Biochemist: The target is norsolorinic acid ketoreductase nor1 from Aspergillus, and the starting design is a 64-residue minibinder.

Target: MTSTVYLITGASRGIGYGLARILVSRPNCTVIAAVRDPSAAAAHTLLALPAGDGSRLILVKIDAQSDTDAHEAVRHLQEAENIHHLDVVVANAGYYDDDYRLEDVPLSKVQRHLDVNTVGILRLFQAVFKPLDKSSQQQQQQPKFVTISSFMGSIAGLDEEYFPGGGYGASKAAANWITRKIHVENPGFVSFMIHPGFVKTAMGNAAARSIGLDSAFSEVDECADGIVKLIDGATRESVGGRFVTVKGQEMAF

Starting binder: MTDEEKRRRAEEIRERMRARGELPAVRIAAMAMGFQFDANGEPIDPNAEELFLEAYELFLEHRR

How does the binder sit?

Structural biologist: All structures and outcomes here are computed, not measured. The binder's second helix lays I28, A29, M31, A32 and M33 against a hydrophobic patch formed by target F151, F163, F198, I211 and F217. The following loop reaches target S154, A156 and the stretch from Q249 to A252. The third helix and tail lie along the target loop from G212 to F217.

Biochemist: Take that as the reference, meaning the best design so far. What does the binder substitution H62E do?

Structural biologist: H62 rests against target L213 and F217 and hydrogen-bonds to D214 and S215. With glutamate, predicted binding is weaker. No reliable pose emerges, though an acid beside target D214 is plausibly unfavorable.

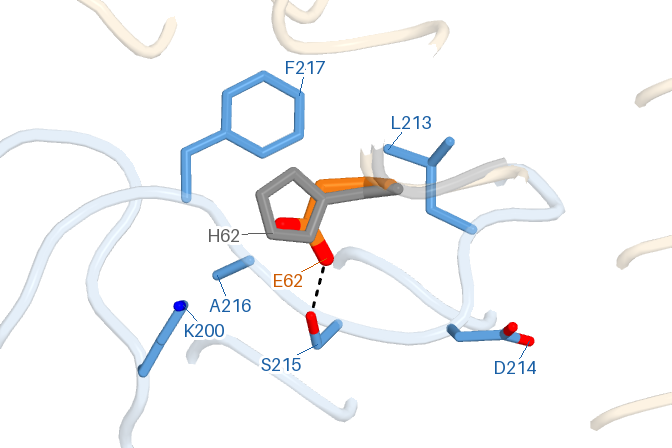
H62E near target L213, D214, S215 and F217, with the old side chain gray, the new one orange and target residues blue. Each close-up shows one of several predicted models, with close polar atoms joined by dashes; the description keeps to bonds found in a majority of the models.

Biochemist: What about A32F?

Structural biologist: A32 touches target F151 and F198, and its backbone hydrogen-bonds to H195 and F198. The substitution is predicted to be advantageous, and this candidate becomes the reference. Phenylalanine keeps those contacts and adds target F163 and A207, probably filling hydrophobic space that alanine leaves empty.

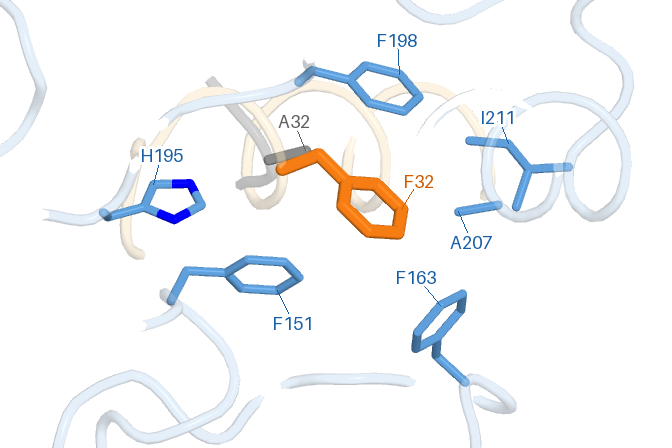
A32F among target F151, F163, F198 and A207.

Biochemist: And F32M?

Structural biologist: This replaces the ring lying among target F151, F163, F198 and A207. The modelled interface deteriorates. Methionine keeps the backbone bonds but loses target F163, suggesting that a flexible chain fills this aromatic pocket less well.

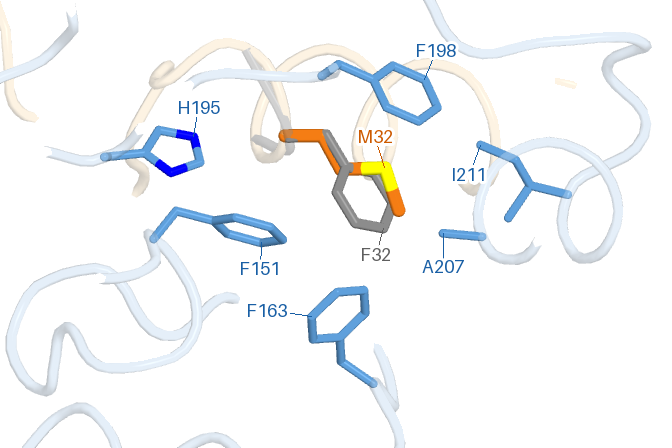
F32M with target F151, F163, F198 and A207.

Biochemist: How does H62W fare?

Structural biologist: In the reference, H62 contacts target L213 and F217 and shares a backbone hydrogen bond with D214. Tryptophan is expected to reduce affinity sharply. The binder cannot be placed with confidence; perhaps the larger ring does not fit against this loop.

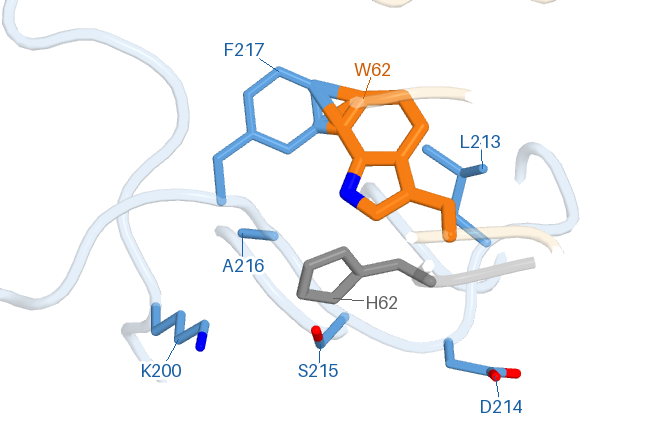
H62W beside target L213, D214 and F217.

Biochemist: What happens with M31K?

Structural biologist: M31, on the second helix, leans on target F151 and D159. Lysine is predicted to be damaging. It still touches F151 and forms a salt bridge with D159, but that pairing may not repay the cost of partly burying a charge.

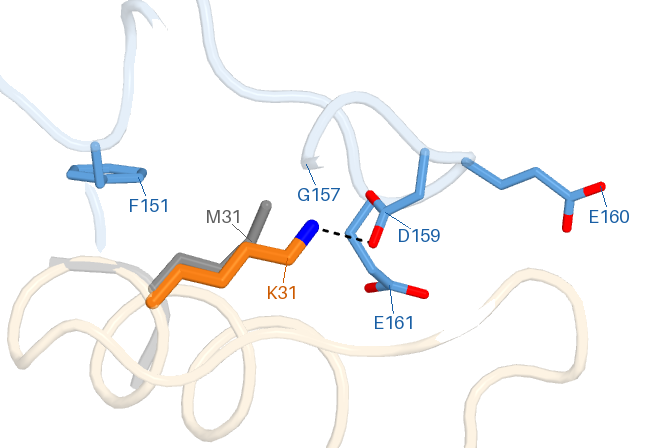
M31K near target F151, D159 and E160.

Biochemist: And H62A?

Structural biologist: This removes the ring lying against target L213 and F217, and predicted binding is weaker. Alanine retains both contacts and the backbone bond to target D214, but binder R64 loses its backbone bond to target G212. Histidine may have the size and polarity to keep the tail seated.

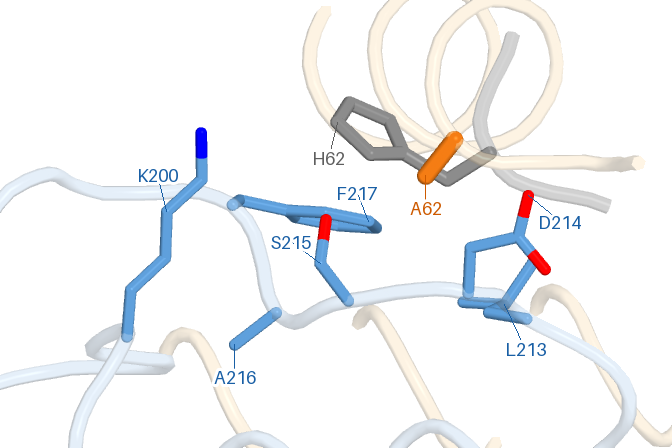
H62A with target L213, D214 and F217.

Biochemist: What does F32Y do?

Structural biologist: F32 occupies the pocket lined by target F151, F163, F198 and A207. Tyrosine is predicted to be tolerated, with no clear gain, so the reference keeps F32. The pocket contacts persist, and binder M31 also reaches target F163. The ring seems to matter more than the hydroxyl.

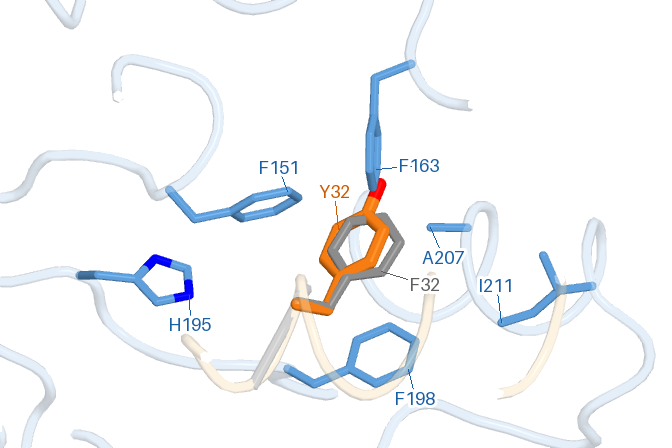
F32Y among target F151, F163, F198 and A207.

Biochemist: And F32K?

Structural biologist: The same pocket-filling ring gives way to lysine. Predicted binding is far weaker, and no dependable pose remains. Burying a charge among the target's phenylalanines is the likely problem.

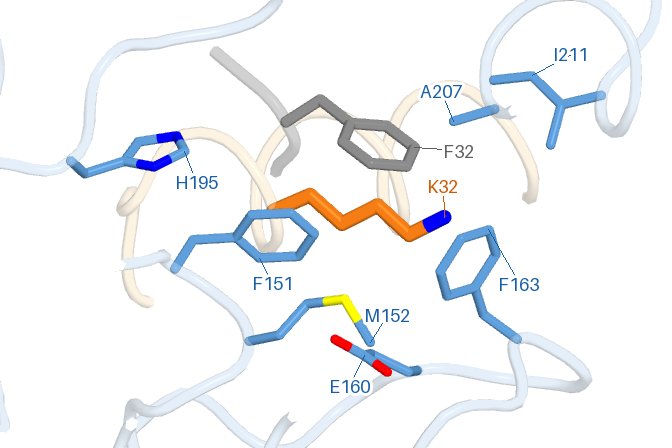
F32K laid onto the earlier design's pose, near target F151, F163 and A207.

Biochemist: What about Q36L, in the binder's loop?

Structural biologist: Q36 hydrogen-bonds to target S154 and the backbone of A252, while nestling against M251 and A252. Leucine is predicted to be severely damaging. The pose is uncertain, but leucine's side chain cannot make those bonds, which probably anchor the loop.

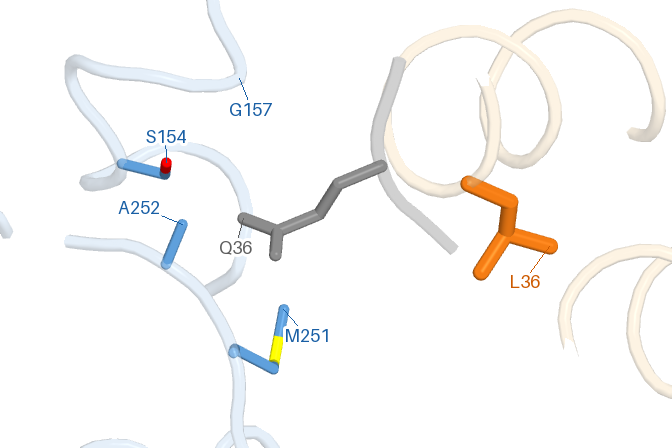
Q36L laid onto the earlier design's pose, near target S154, M251 and A252.

Biochemist: How does F35V+D45N+N47D compare?

Structural biologist: None of these loop residues touches the target consistently in the reference. The modelled interface improves, and all three substitutions are carried forward. N45 hydrogen-bonds to the backbone of target E250, D47 grazes Q249, and V35 makes no lasting contact. Target D159 now meets binder A39 instead of R27 and M31. The loop may sit better, but no single substitution can take the credit.

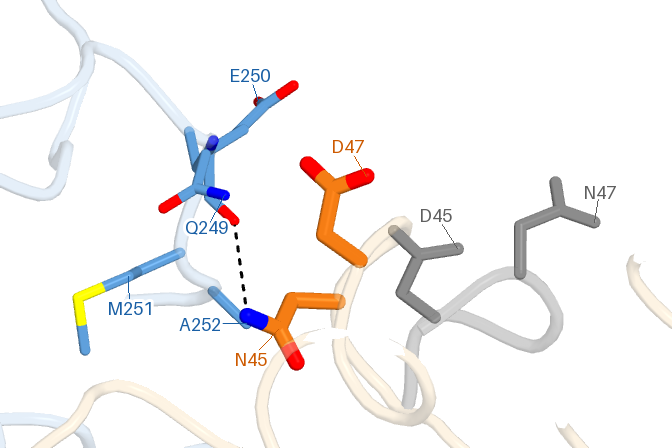
D45N+N47D near target Q249, E250, M251 and A252.

Biochemist: And D47E+L58K+R64K?

Structural biologist: D47 brushes target Q249, L58 in the third helix rests on target F217, and R64 in the tail touches target D214 and bonds to G212 through its backbone. Together, the substitutions are expected to reduce affinity greatly. E47 still skims Q249, but neither lysine holds a contact. Binder F59 and H62 also lose target L213, and F32 loses its backbone bond to target F198. The third helix and tail appear to loosen, though the blame cannot be divided.

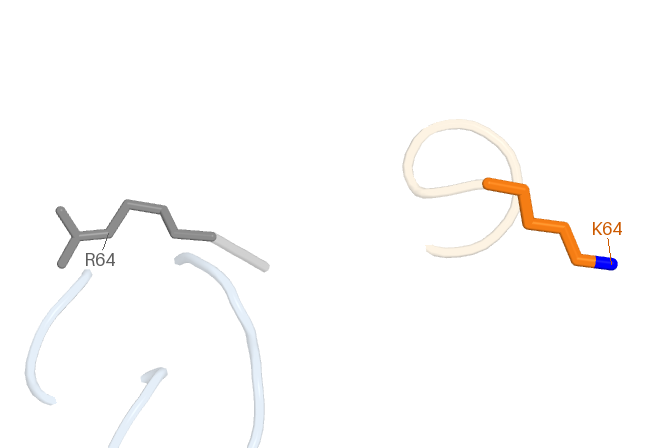
R64K, with the old binder laid onto the new pose and no target residue close enough to draw.

Biochemist: What about F32M+N45D+L58E?

Structural biologist: F32 fills the aromatic pocket, N45 bonds to target E250, and L58 covers target F217. The modelled interface deteriorates badly, leaving no trustworthy pose. F32M is unfavorable alone in an earlier candidate; the added acids may compound that, but their effects are not isolated.

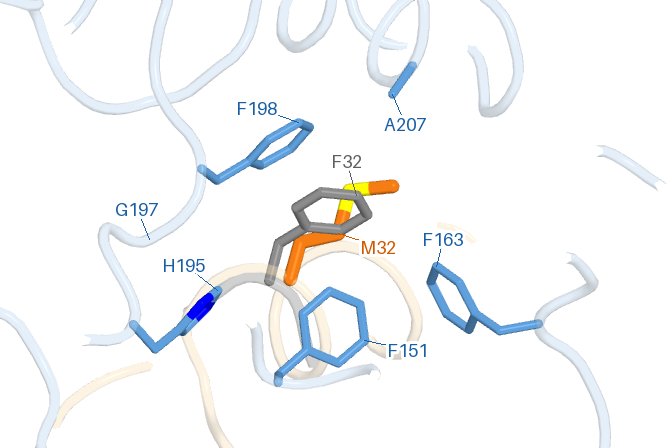
F32M near target F151, F163, F198 and A207.

Biochemist: And N45Y?

Structural biologist: N45 hydrogen-bonds to the backbone of target E250. Tyrosine is predicted to be damaging. It lies against target E250, M251 and A252 without that bond, while binder I44 loses target A156 and binder L51 loses target Q249. Its bulk probably displaces the loop.

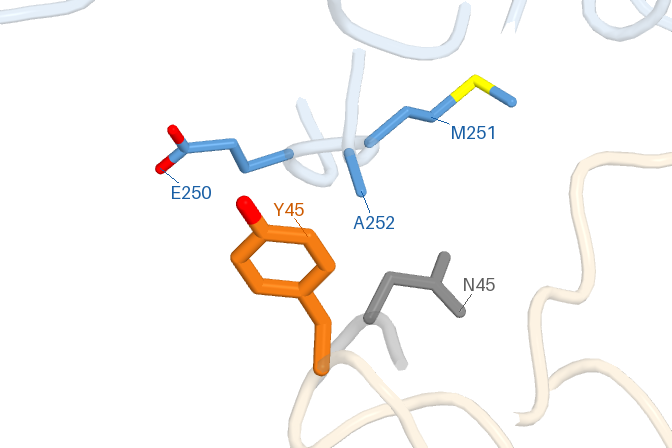
N45Y beside target E250, M251 and A252.

Biochemist: What does F32W do?

Structural biologist: F32 still contacts target F151, F163, F198 and A207. Predicted binding is essentially unchanged, so the reference stays. Tryptophan reaches target M152, M203 and G204 but gives up F163, apparently an even trade.

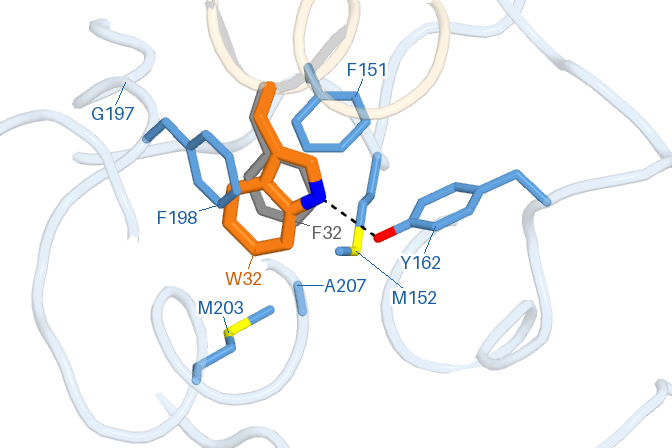
F32W among target F151, M152, F198 and M203.

Biochemist: How about R27N?

Structural biologist: R27, on the second helix, forms a salt bridge with target E160. Asparagine is expected to enhance affinity, and this candidate becomes the reference. N27 sits against target E161 and hydrogen-bonds to it. A short polar side chain may cost less to hold in place than a long, flexible arginine.

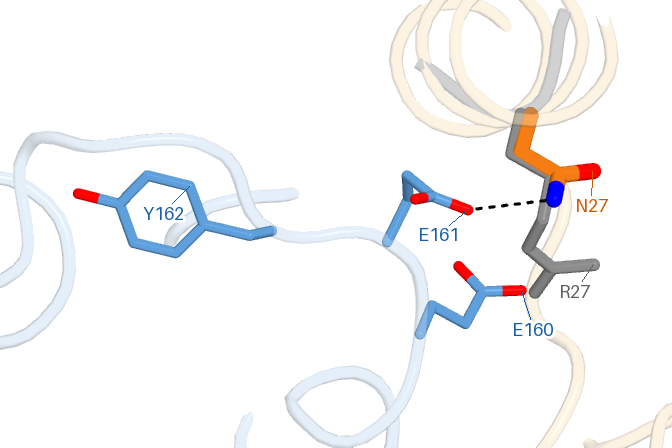
R27N near target E160, E161 and Y162.

Biochemist: And M31A+F32A+F59L?

Structural biologist: M31 touches target F151, E160 and E161, F32 fills the pocket, and F59 in the third helix meets target L213. Predicted binding is much weaker. A31 touches target F151 and Y162, and L59 touches target L213 and F217, but A32 loses target F151, F163, A207 and the backbone bond to F198. Binder N27 also loses its bond to target E161. Emptying the pocket probably contributes, although the other substitutions may too.

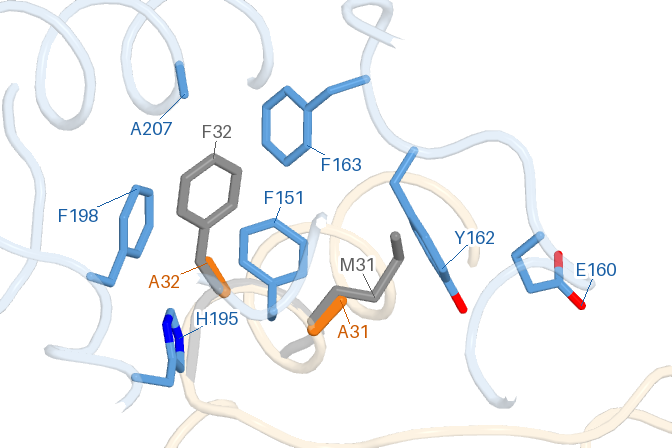
M31A+F32A with target F151, Y162, F163 and F198.

Biochemist: Which design is best overall?

Structural biologist: The one carrying R27N+A32F+F35V+D45N+N47D. Its predicted binding is far stronger than the starting design's, and its interface is modelled with confidence.

Final binder: MTDEEKRRRAEEIRERMRARGELPAVNIAAMFMGVQFDANGEPINPDAEELFLEAYELFLEHRR

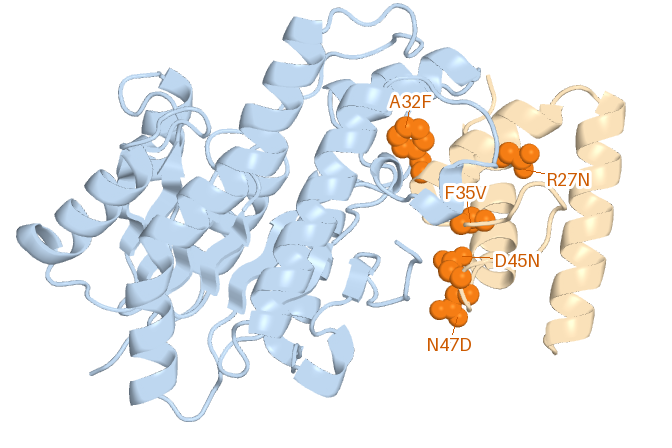
The whole final complex, with the target pale blue, the binder pale orange and side chains that differ from the start as orange spheres.

Biochemist: So what does this target want from a binder?

Structural biologist: The predictions favor an aromatic residue at binder position 32, in the pocket around target F151 and F198. Phenylalanine, tyrosine and tryptophan do comparably, alanine and methionine worse, and lysine far worse. Nearby, they prefer methionine to lysine at 31 and asparagine to arginine at 27, so a salt bridge to the target's acidic loop is not automatically a gain.

In the binder's loop, they favor amides that hydrogen-bond to the target backbone: Q36 over leucine and N45 over tyrosine. Against target L213 and F217, they favor histidine at 62 over alanine, glutamate and especially tryptophan. Keeping binder L58, F59 and R64 also looks prudent, though that evidence comes only from combined substitutions. Above all, the predictions argue against putting charges on the hydrophobic patch or trading the loop's hydrogen bonds for nonpolar bulk.